# Substitutions in a minibinder against ATP synthase subunit delta

The surface this binder covers is a mostly helical patch on bacterial ATP synthase subunit delta, where leucines and valines lie among charged and polar side chains. The binder, a 67-residue miniprotein, meets it mainly with its second and fourth helices. All structures and outcomes here come from computer prediction, not measurement, and real binding may differ.

Target sequence: MSAAVARRYAVALADVVFSRNEAREVQEELLAWQRMIEEHALLLEVFRNPTVRREQKRKVLESLIARTRVRQTTANFLRVLLQNHRLAQLEEINRYFAAELDARKGVISAQVTTARPLDDETRERLRERLKAVTGREVRLQFTIDPNLIGGIVTRIGSTVYDGSVRGQLQTIRERLMGEGLS

Starting binder: MESPVERLKRIYEELKREDPEAAELFEEIVAILFPGFKDPESRDEIMAKNPKQLLKFAEYLAELRKR

Co-folded model of the target and the binder:
Amino acid sequence: MSAAVARRYAVALADVVFSRNEAREVQEELLAWQRMIEEHALLLEVFRNPTVRREQKRKVLESLIARTRVRQTTANFLRVLLQNHRLAQLEEINRYFAAELDARKGVISAQVTTARPLDDETRERLRERLKAVTGREVRLQFTIDPNLIGGIVTRIGSTVYDGSVRGQLQTIRERLMGEGLS
Amino acid sequence: MESPVERLKRIYEELKREDPEAAELFEEIVAILFPGFKDPESRDEIMAKNPKQLLKFAEYLAELRKR
């Protein structure tokens, strides 16, 4: 399973738990479920094994939901994960969920690289877009790279958003330097 | 001193008496991975060959109920 898929599940869950003010409780319950599955190899095998029929997996899931007494938001998320064959990857999903919750609880620093200084209107639009993507207030830190053409490169943690066309123009620049200045 | 298989059998019997739904869940999960677990003779053999793994899960289900 790709990291992008795990992140999408985590972001969707974060939207729900913040709208319902349930973030801590759901995180704790999902972490407890992760530990249960990891500590009991037979549970992981039941959920991971493709020869186990979906209805058997669902019966096991529903019985465990009832016994662990998780809240409805948690139960529904676990059902969605099982339905989409993602329950065995709960550990990865929890990592992205924890990161998303942390980001939403505080101001996020974003490193923005542009070829030229941005005007105030453009900076505010970028902040608003990054706020929409991250779900939280964003503090922008700007860096100028004159070799960056036609785009904005934004780094938030390990994630990079890139609209650069630098490579095409670098080829043009090399031709000009080879003809006139050498 | 109680062996892992003796403890497993004791906890399984305790679940059947005090929390039959947990006992049924234990049986369903184990039978998925170890066919024959619902037959008493095969059950004893499966428990004897896999006592630590099954004991750990049976203990978990017993403790979860008591909370």

Each step makes one substitution in the baseline, the best design so far.

## L33V

What happens when L33, in the binder's second helix, becomes valine? The substitution is predicted to be helpful. Leucine lies against target L42, E45 and V46, and valine keeps the first two. Binder F34 and L54 now reach target L42, while binder K56 stops packing against target E39. The shorter side chain may let its neighbors settle around L42. This design becomes the baseline.

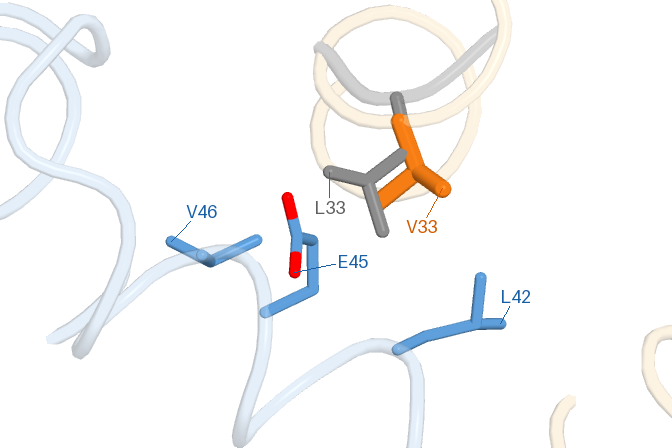
L33V beside target L42, E45 and V46, with the old side chain in gray, the new one in orange and target residues in blue. Throughout, dashed lines are the polar contacts of just the one model drawn; some don't hold up in repeat predictions, and the text doesn't count them.

## V33E

How does glutamate fare at the same position? It brings a predicted loss. Valine touches target L42 and E45; glutamate keeps L42 but puts its negative charge near that of E45. Binder F34 and L54 also leave L42. Repulsion probably contributes, and gains elsewhere, including a salt bridge from binder E28 to target K59, do not compensate. V33 stays.

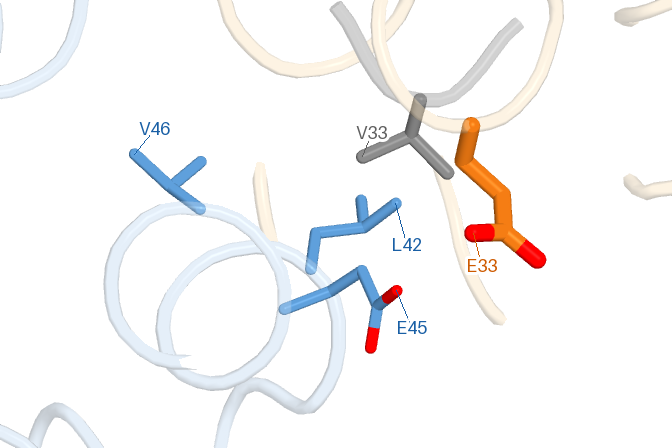
V33E with target L42, E45 and V46.

## D19T

What follows if the binder's loop residue D19 becomes threonine? This is predicted to be harmful. Aspartate forms a salt bridge with target R67, which the uncharged threonine only grazes. Losing the charge pair is the likely cost, despite a new contact between the binder's own R67 and target R69. D19 is retained.

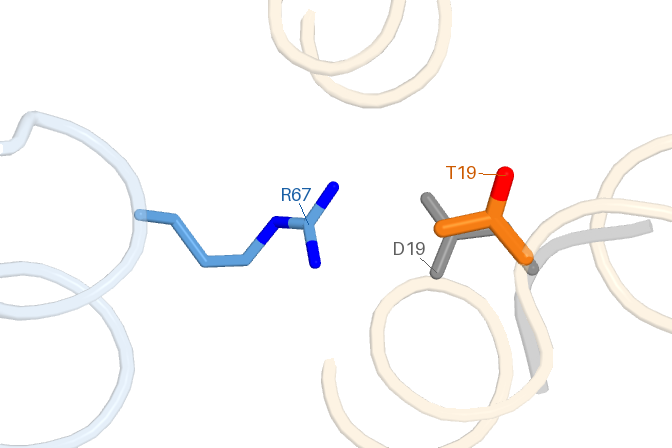
D19T with target R67.

## L61A

What does alanine do in place of L61, in the binder's fourth helix? The result is a large predicted loss. Leucine only brushes target R67, and alanine makes no lasting contact; binder L54 also slips off target L42. These small changes hardly explain the outcome, though L61 may support the binder's own fold. The baseline keeps it.

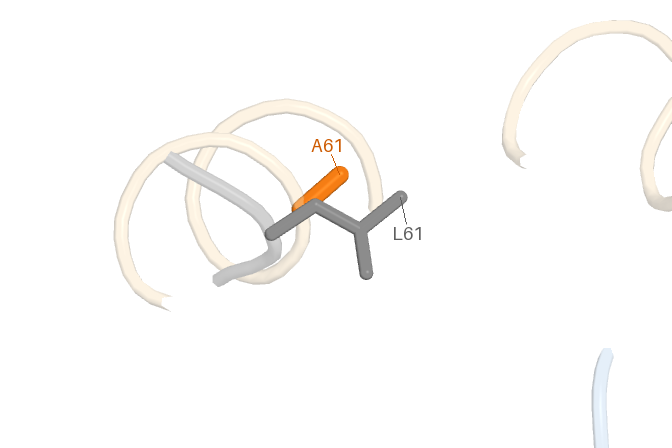
L61A, with no target residue near enough to be drawn.

## I32H

How does the design respond to histidine at I32, in its second helix? A loss is predicted. Both side chains rest against target V46, V52 and Q56. A few contacts form elsewhere, while binder L54 loses target L42. A flat, polar ring plausibly suits the two valines less well than a branched hydrocarbon does, so I32 remains.

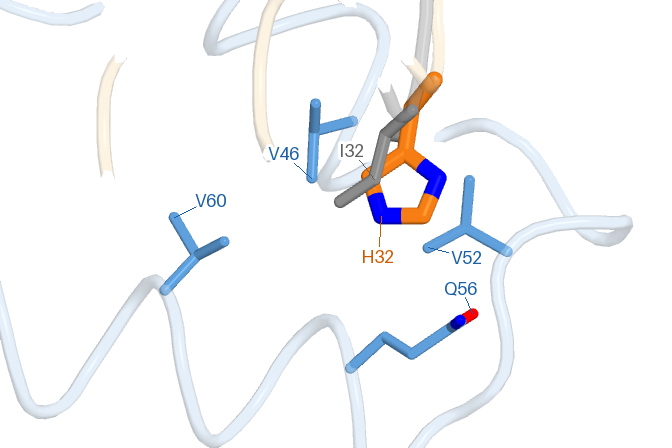
I32H with target V46, V52, Q56 and V60.

## L64Y

What if L64, near the end of the binder's fourth helix, becomes tyrosine? The step is predicted to be very harmful. Leucine scarcely meets target R67, whereas tyrosine lies against it and hydrogen-bonds to its backbone. The backbone of binder L61 gains a hydrogen bond to R67 too. The added contacts do not explain the loss, and leucine stays.

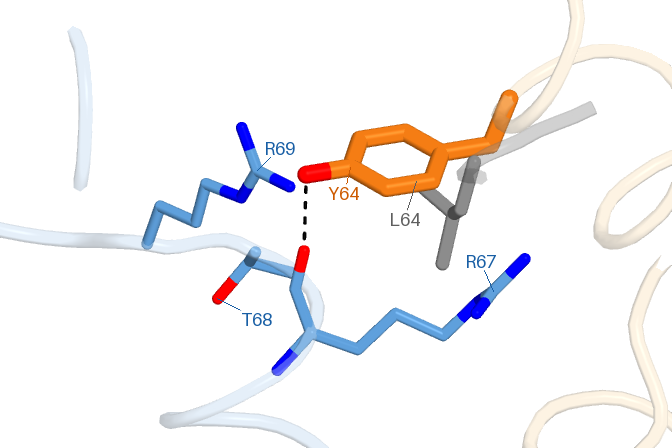
L64Y with target R67, T68 and R69.

## Y60K

What is the effect of lysine at Y60, in the binder's fourth helix? It gives a predicted loss. Lysine touches target M36 and H40, just as tyrosine does. The difference probably lies in the quality of packing, since a flexible, charged chain offers methionine and histidine no broad aromatic face. Y60 is kept.

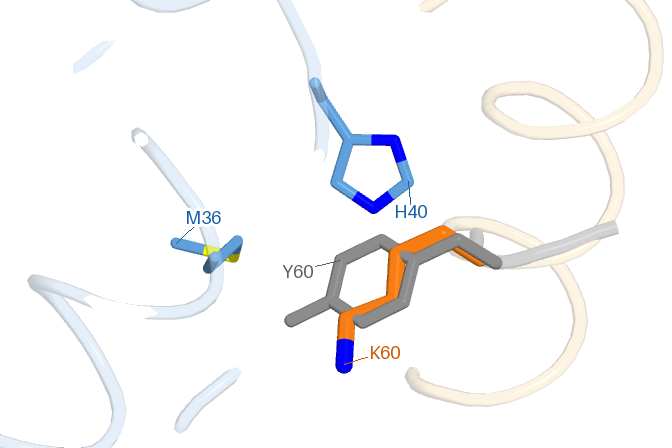
Y60K with target M36 and H40.

## E24A

What comes of trimming E24, in the binder's second helix, to alanine? This is predicted to be harmless, with no clear gain. Glutamate only skims target K59, and alanine has no stable contact, though binder K56 regains its packing against target E39. The acid apparently contributes little. The baseline is unchanged.

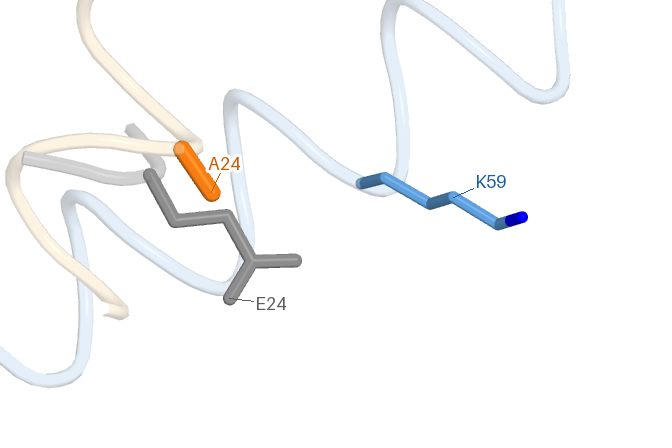
E24A with target K59.

## E24D

And what does aspartate do there? The prediction is essentially neutral. The shorter acid keeps the charge but loses the faint contact with target K59. As with alanine, this suggests a position peripheral to the interface. E24 stays.

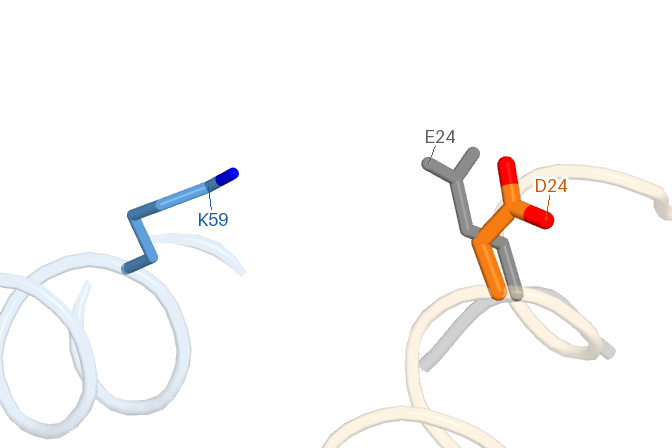
E24D with target K59.

## F57N

How does asparagine perform in place of F57, in the binder's fourth helix? It is predicted to be strongly harmful. Phenylalanine spans target H40, L42 and L43, while asparagine reaches only L42. Binder L54 loses L42 as well, although binder L25 picks up target V60. A small polar amide probably leaves this largely nonpolar spot poorly covered. F57 remains.

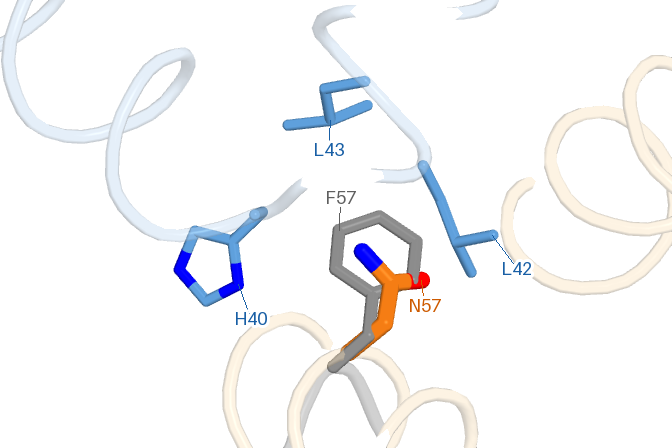
F57N with target H40, L42 and L43.

## F57K

What about lysine at that position? Here the predicted loss is large. The ring that covers target H40, L42 and L43 is gone, and the binder can no longer be placed with confidence, so new contacts cannot be described. Together with asparagine, this suggests that the site needs nonpolar bulk. The baseline retains phenylalanine.

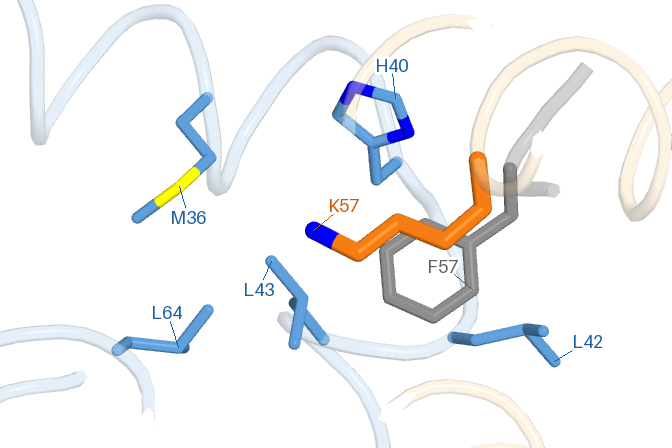
F57K with target M36, H40, L42, L43 and L64.

## E21Q

What happens when E21, in the binder's second helix, becomes glutamine? The swap is predicted to be harmless but no improvement. Both residues make only glancing contact with target R67. Unlike the charge on binder D19, this one seems dispensable. E21 is left in place.

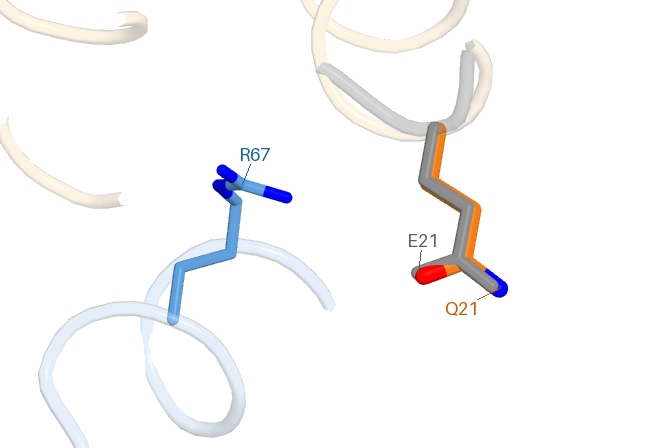
E21Q with target R67.

## L25R

What does arginine do at L25, also in the binder's second helix? A large predicted loss follows. Leucine sits against target S63 and L64, and arginine keeps only S63. Binder Q53 gains a hydrogen bond to the backbone of target L42, and binder K56 packs against target E39, but neither rescues the design. Replacing a leucine-to-leucine contact with a charged group is the probable cause. L25 stays.

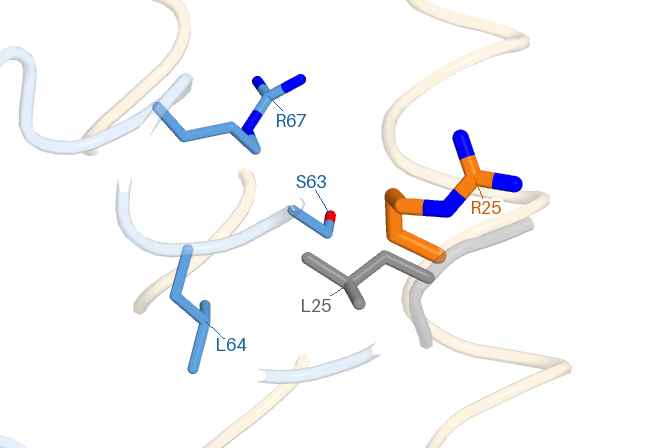
L25R with target S63, L64 and R67.

## Y60R

How does arginine fare at binder Y60? It is predicted to be very harmful. Of tyrosine's partners, target M36 and H40, only H40 remains. Binder L54 leaves target L42, while the backbone of binder R65 gains a hydrogen bond to target R69. Taken with lysine, this points to a preference for an uncharged ring over a long basic chain. Y60 is kept.

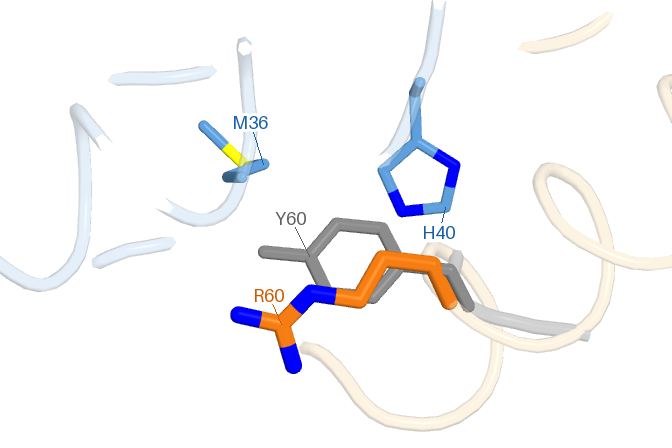
Y60R with target M36 and H40.

## F34Y

What if F34, in the loop after the binder's second helix, becomes tyrosine? No real change is predicted. Either ring rests on target L42, and the added hydroxyl seems neither to help nor to interfere. The baseline keeps F34.

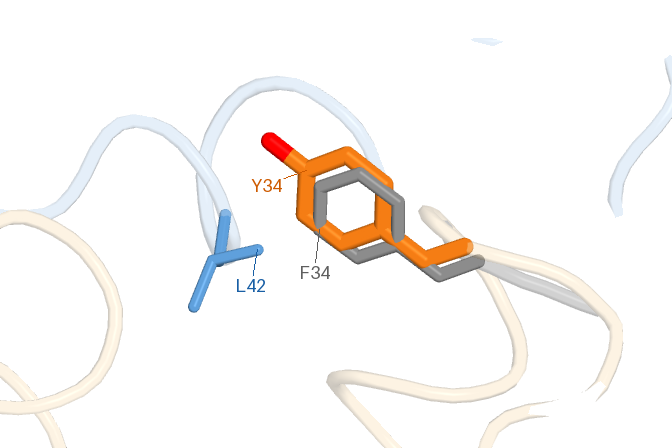
F34Y with target L42.

## L64F

What does phenylalanine do at binder L64? It is predicted to be harmful. Where leucine hardly reaches target R67, the ring packs against both R67 and T68. Again the extra contact does not account for the result. Both aromatic replacements may be too bulky for this edge of the interface, and L64 remains.

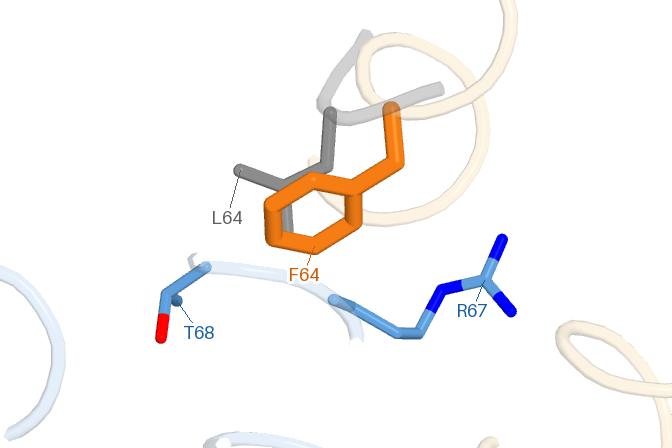
L64F with target R67 and T68.

## I29V

What happens when I29, in the binder's second helix, becomes valine? The outcome is a predicted gain. Valine keeps isoleucine's contacts with target L42, L43 and V60, and binder L25 now reaches V60 as well. Removing one carbon may let the helix sit more snugly while staying nonpolar. This design becomes the baseline.

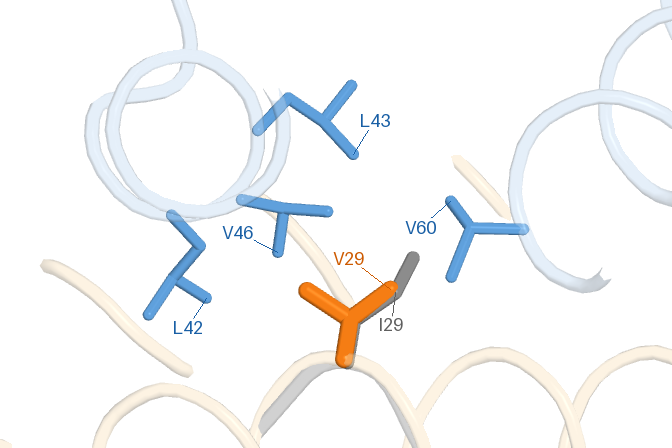
I29V with target L42, L43, V46 and V60.

## I29V/L33V

The best design overall carries I29V/L33V. It shows a large predicted gain over the start, and its interface is modelled with confidence.

Final binder: MESPVERLKRIYEELKREDPEAAELFEEVVAIVFPGFKDPESRDEIMAKNPKQLLKFAEYLAELRKR

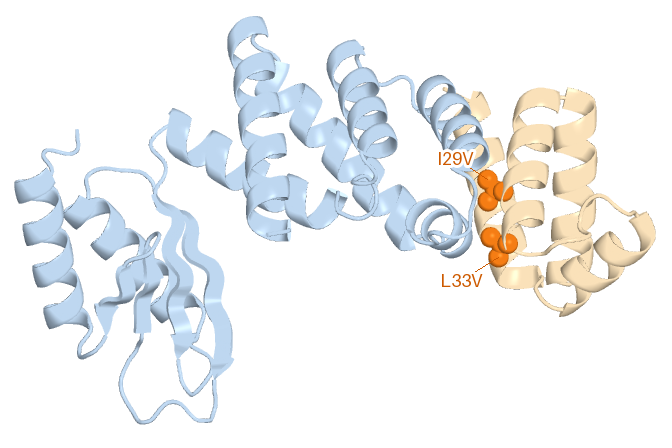
The final complex, with the target in pale blue, the binder in pale orange and the I29V/L33V side chains as orange spheres.

## What this target wants from a binder

The predictions favor nonpolar coverage of target L42, L43, V46, V60 and L64. In the binder's second helix, that means leucine at 25, compact valines at 29 and 33, and isoleucine at 32. In the fourth helix, they favor F57 against target H40, L42 and L43, and Y60 against target M36 and H40. At the edge, they favor binder D19 paired with target R67, and leucines at binder positions 61 and 64 despite their sparse contacts.

Binder positions 21 and 24 tolerate the substitutions tried, and 34 accepts either phenylalanine or tyrosine. The predictions disfavor the polar or charged replacements tried at binder positions 25, 32, 57 and 60, an acid at 33 beside target E45, alanine at 61, and aromatic rings at 64, even though those rings add contacts.